Student: Which surface of the target, NrdH-redoxin from Thermoplasmata, does this antibody Fv cover?

Target: MLRTDEVLSAKPLGEDGFSTGSSKVVIYTSEGCPWCARTKQYLKSKGVSFKEINVSKNPAAIQDMIRVSGQTGTPVTVIKGQAVVGFDTARLDALLG

Starting design: VH: QVQLVQSGAEVKKPGSSVKVSCKASGGSISDNDVSWVRQAPGQGLEWMGWIFPEEGKTNYAQKFQGRVIITADESSNTAYMELNSLKSEDTAVYYCAKYFFKPVKKGGKTPIEEFDIWGQGTMVTVSS VL: DIVLTQTPLSLPVSLGDQASISCRSSQSLLHSNGNTYLHWYLQKPGQSPKLLIYKVSNRLSGVPDRFSGSGSGTDFTLKISRVEAEDLGVYFCSQDDKDARRTFGAGTKLELK

Tutor: It covers the helix running from P34 to K46, the loop just before it, and a neighbouring stretch from V85 to T89. Numbering is sequential along each chain; binder residues carry VH or VL, and the rest are the target's. All structures and binding effects here are computed, not measured.

Student: In the first trial, is the effect of VH F101Y with VL Y37D positive, negative, or null?

Tutor: Negative, the prediction says. VH F101 rests against R38, Q41, Y42 and F87, while VL Y37 touches W35 and hydrogen-bonds to the F87 backbone. The variant cannot be placed reliably, so its contacts explain nothing. The start remains the working design.

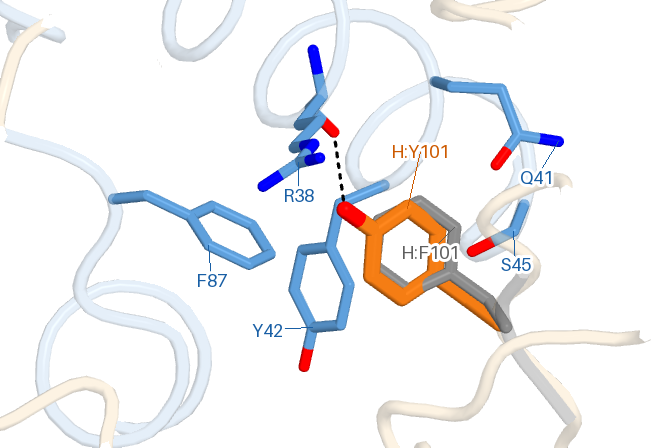
VH F101Y near R38, Q41, Y42, S45 and F87, with the old side chain gray, the new one orange and target residues blue. Throughout, dashed lines are the polar contacts of just the one model drawn; the text counts only contacts that most of the models share.

Student: What happens to affinity with VH K57M and VL A100L?

Tutor: Predicted affinity rises sharply. In CDR-H2, methionine adds C33 to the lysine's contact with G32. In CDR-L3, leucine keeps P34 and W35 and also reaches R38, though VL D96 loses its salt bridge there. Fuller nonpolar contact may explain the gain, but neither change is tested alone. Both enter the working design.

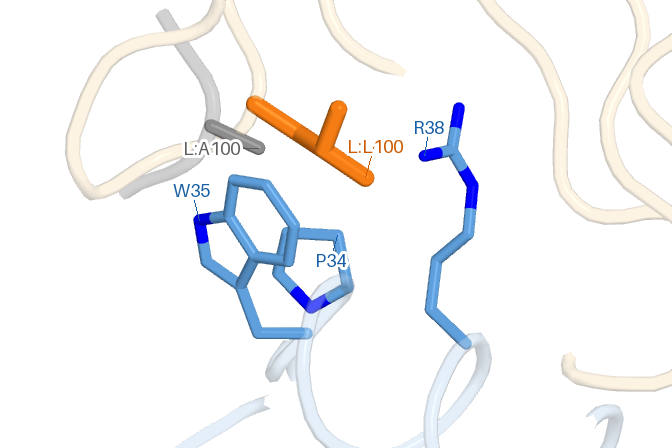
VL A100L beside P34, W35 and R38.

Student: Does VH N32L with VH D33Q improve binding, or is it a liability?

Tutor: It's a large predicted liability, and is dropped. In CDR-H1, VH N32 touches Q41 and VH D33 forms a salt bridge with R38. Glutamine has no charge to offer that arginine, but the new placement is too uncertain to confirm a cause.

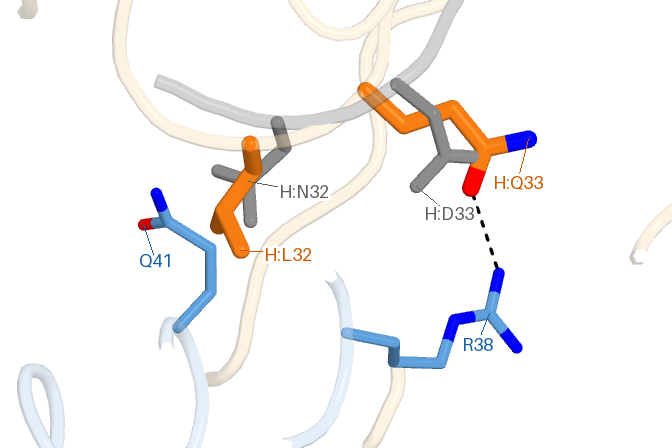
VH N32L and VH D33Q near R38 and Q41.

Student: Which way do VH W50Y and VH E55D move binding?

Tutor: Downward in the prediction, so neither stays. Tyrosine still meets P34, with a smaller ring than tryptophan's. Aspartate, a carbon shorter than glutamate, loses A37 and finds no lasting partner. Either reduction in size could be responsible.

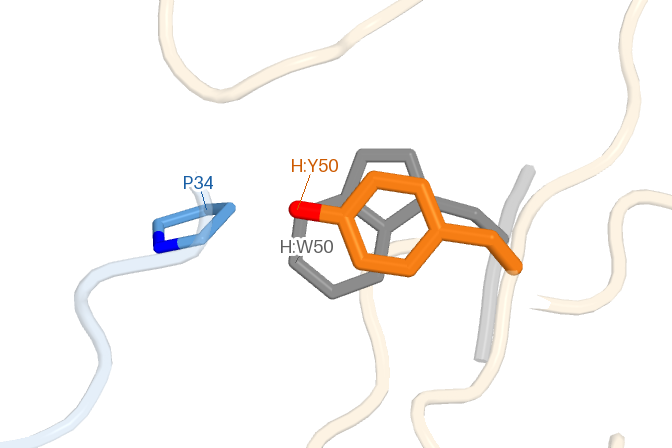
VH W50Y against P34.

Student: What becomes of affinity with VH F52Y and VL K98Q?

Tutor: Modelled affinity falls, and the pair is discarded. VH F52 lies against P34, A37 and R38; tyrosine keeps A37 and hydrogen-bonds to R38 but leaves P34. VL Q98 loses the backbone hydrogen bond to W35. A new hydrogen bond need not repay what is lost around it.

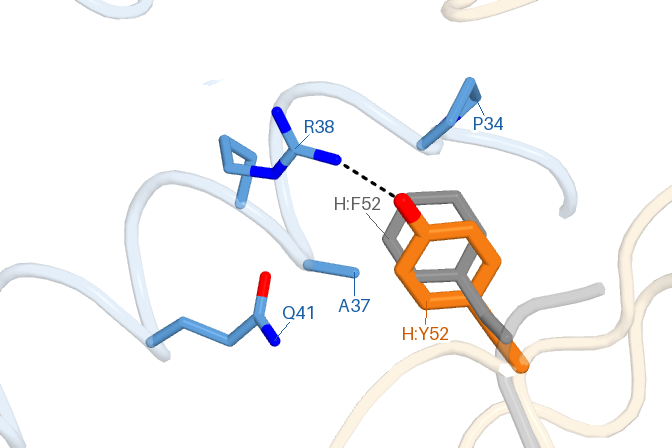
VH F52Y among P34, A37, R38 and Q41.

Student: Do VH E55L and VL Y37N help or hurt?

Tutor: They're predicted to hurt badly, and we leave them behind. Leucine keeps the A37 contact. Asparagine, however, only grazes W35, giving up the tyrosine's contact with F87 and its bond to that backbone. That is the more visible loss, though the leucine may contribute.

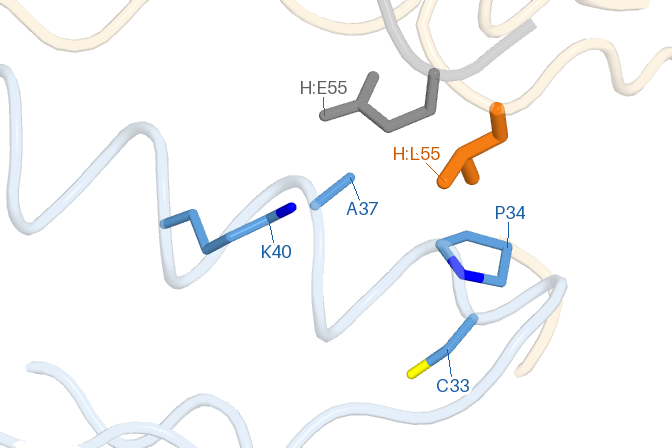
VH E55L near C33, P34, A37 and K40.

Student: Is the effect of VL N33W with VL D99R positive, negative, or null?

Tutor: Strongly positive, as computed. In CDR-L1, VL N33 touches V85 and hydrogen-bonds to the V85 and F87 backbones. Tryptophan keeps the F87 bond and spreads across W35, V85, G86, F87 and D88, plausibly because a broad ring suits this partly aromatic patch. VL position 99 only brushes P34 and W35 either way. VH E55 also gains a salt bridge with K40. Both changes join the working design.

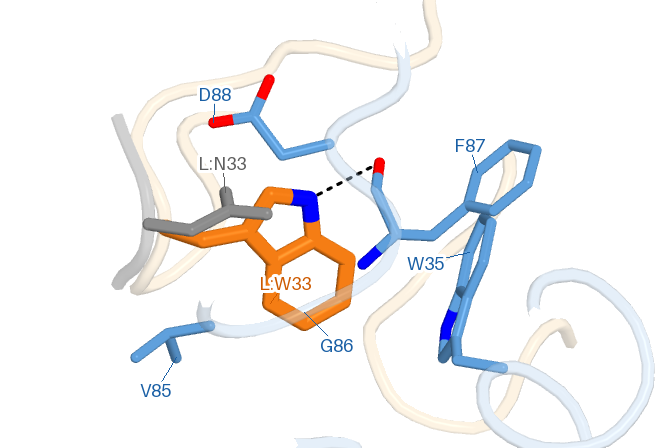
VL N33W with W35, V85, G86, F87 and D88.

Student: What happens to affinity with VL D96L and VL R99Y?

Tutor: Predicted affinity holds about steady, so the working design stands. Leucine touches W35 as the aspartate does, and tyrosine stays as peripheral as the arginine. Neither position seems to need its charge.

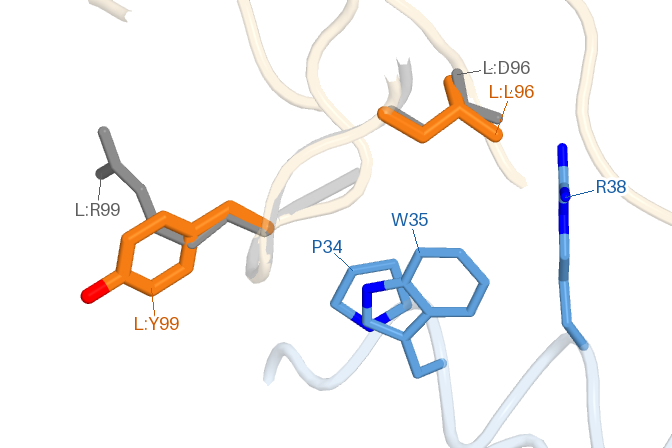
VL D96L and VL R99Y near P34, W35 and R38.

Student: Are the reversions VL W33N and VL L100A an improvement or a liability?

Tutor: A severe liability in the model, and they aren't kept. Asparagine retreats to V85 and the backbone bonds, abandoning W35, G86 and D88. Alanine loses R38, and the VH E55 bridge to K40 disappears. VL D96 regains its bridge to R38, apparently without compensating.

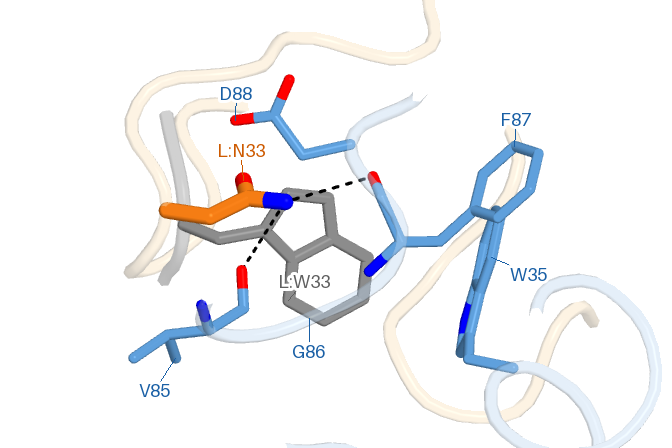
VL W33N beside W35, V85, G86, F87 and D88.

Student: How about the effect of VH D33P with VL D96L?

Tutor: Strongly negative, by prediction, so both are set aside. Proline touches R38 but cannot form the salt bridge, and it constrains the backbone. VL L96 still meets W35. Since that leucine appeared in a neutral pair, I suspect the proline.

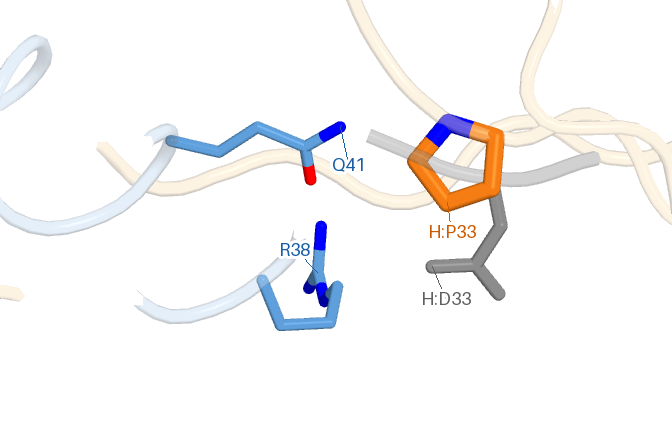
VH D33P near R38 and Q41.

Student: Where does affinity go with VH F101I and VL H31V?

Tutor: It's expected to stay about level, and the working design is unchanged. In CDR-H3, VH F101 touches Q41, Y42, S45 and F87, whereas isoleucine keeps only Y42. Valine loses the histidine's contact with W35. The contacts don't explain why this costs so little.

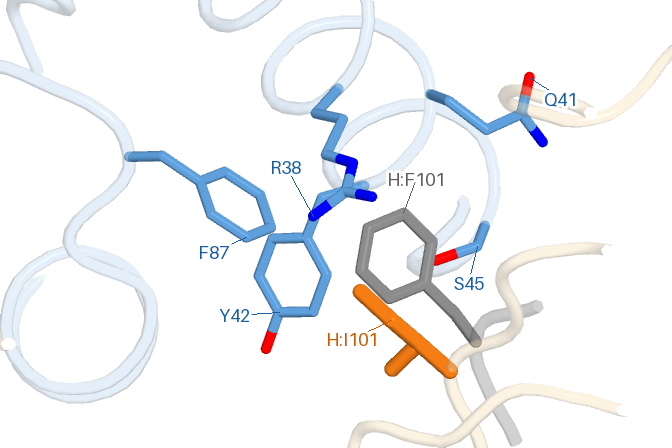
VH F101I with R38, Q41, Y42, S45 and F87.

Student: Does VH F52W with VL Y37N improve binding or impair it?

Tutor: It impairs predicted binding and is rejected. The bulkier tryptophan keeps A37 and R38 but loses P34. Asparagine touches W35 yet again lacks both links to F87, perhaps because it is too short.

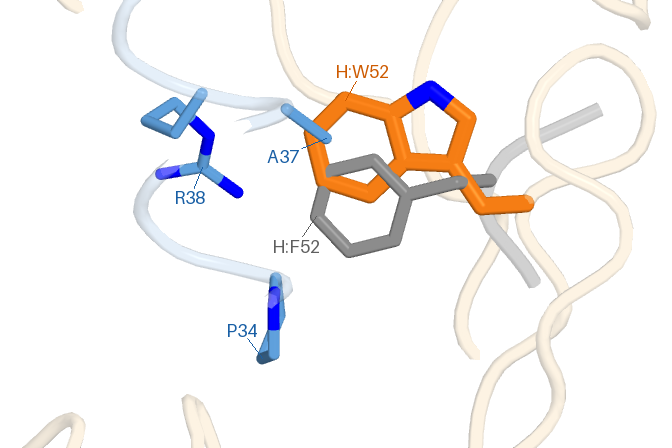
VH F52W beside P34, A37 and R38.

Student: Are VL W33N and VL R102Q positive, negative, or null?

Tutor: The computed effect is heavily negative, so neither is adopted. Glutamine removes a positive charge near R38, which should ease repulsion, but makes no stable contact. Asparagine holds only V85. Both trials reverting this tryptophan fall steeply, which points to the lost ring.

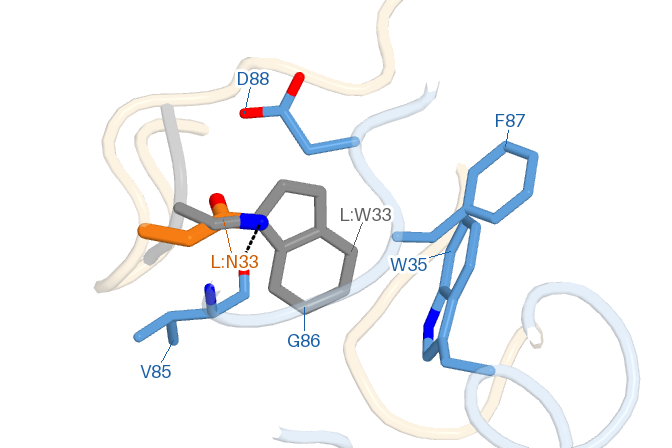
VL W33N near W35, V85, G86, F87 and D88.

Student: What happens to affinity with VH E55K and VL W33Y?

Tutor: Predicted affinity drops steeply, and we keep the working design. Lysine would replace the salt bridge to K40 with a like charge, and tyrosine offers less surface than tryptophan to the patch around F87. That is only inference, since the variant has no dependable modelled position.

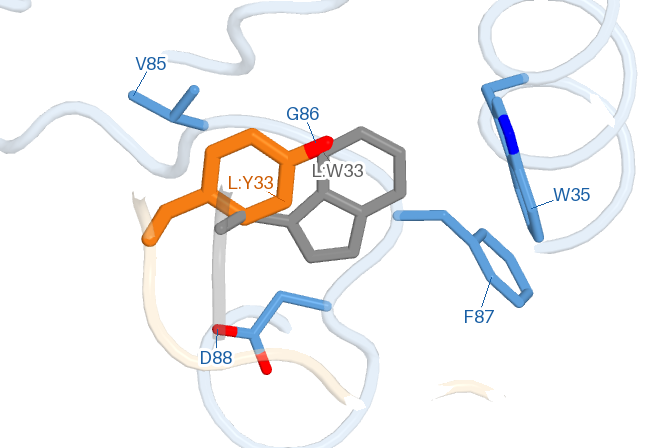
VL W33Y with W35, V85, G86, F87 and D88.

Student: Would VH N32S with VH F52E be a help or a liability?

Tutor: A predicted liability, so it goes no further. Serine scarcely reaches Q41. Glutamate retains only A37 of the phenylalanine's partners and sits near the like-charged VH E55, which loses its own A37 contact. Crowded acids probably substitute poorly for a nonpolar ring.

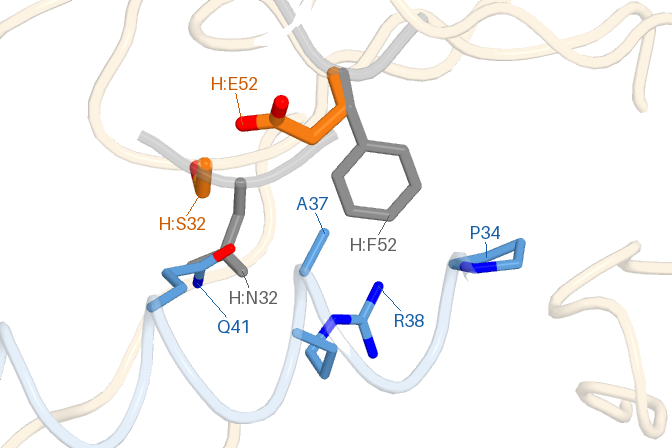
VH F52E and VH N32S near P34, A37, R38 and Q41.

Student: And the effect of VH F52L with VL Y37K?

Tutor: Negative in the model, and they aren't retained. Leucine shifts to G32, C33 and P34, leaving A37 and R38. The salt bridges from VH E54 to K44 and VH E55 to K40 vanish. Lysine preserves the W35 contact and the F87 backbone bond, but not the tyrosine's other contact with F87. Either change could contribute.

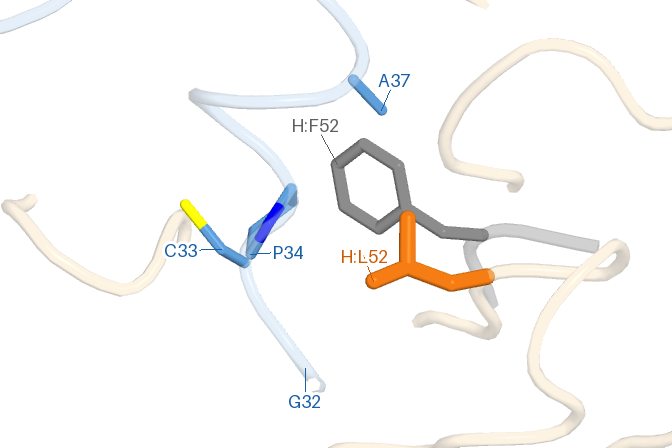
VH F52L near G32, C33, P34 and A37, with the old binder laid onto the new pose.

Student: What does affinity do with VL R99D and VL L100A?

Tutor: It holds roughly steady in the prediction, so the working design stays. VL position 99 remains marginal. Alanine keeps P34 and W35 and loses R38, while VL D96 recovers its bridge there, possibly an even trade. This suggests that VL W33 and VH M57 account for more of the earlier gains than their partners do.

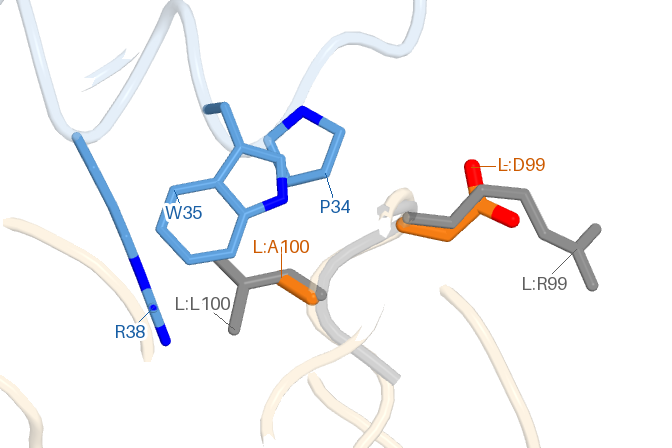
VL L100A and VL R99D beside P34, W35 and R38.

Student: Which design comes out best, and what does this target want?

Tutor: The best carries VH K57M with VL N33W, VL D99R and VL A100L. It is predicted to bind far better than the start, with a confidently modelled interface.

Final design: VH: QVQLVQSGAEVKKPGSSVKVSCKASGGSISDNDVSWVRQAPGQGLEWMGWIFPEEGMTNYAQKFQGRVIITADESSNTAYMELNSLKSEDTAVYYCAKYFFKPVKKGGKTPIEEFDIWGQGTMVTVSS VL: DIVLTQTPLSLPVSLGDQASISCRSSQSLLHSWGNTYLHWYLQKPGQSPKLLIYKVSNRLSGVPDRFSGSGSGTDFTLKISRVEAEDLGVYFCSQDDKRLRRTFGAGTKLELK

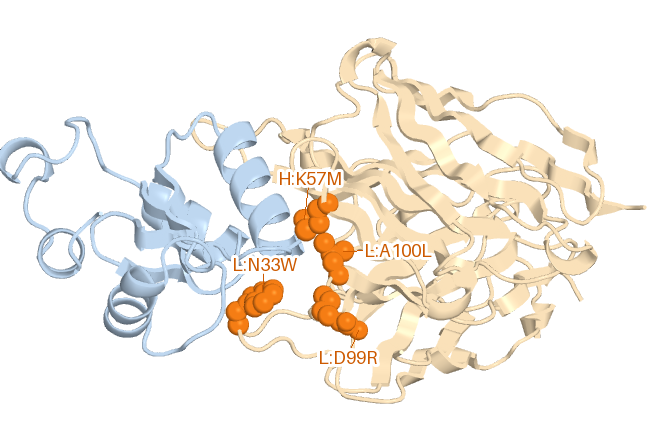
The final complex, with the target pale blue, the binder pale orange and side chains that differ from the start as orange spheres.

Tutor: The predictions most clearly favor tryptophan at VL 33, spanning W35 and V85 to D88, with tyrosine at VL 37 reaching W35 and F87. Around P34 they favor nonpolar side chains: methionine at VH 57, phenylalanine at VH 52 and, less certainly, tryptophan at VH 50. Along the helix they favor acids, with VH D33 facing R38 and VH E55 facing K40. VL 96, 99 and 100 look tolerant.

The changes were tried in pairs, so individual preferences remain inferences. Still, the predictions argue against shrinking VL W33, replacing VL Y37 or VH F52, and removing the acids that face the target's basic residues.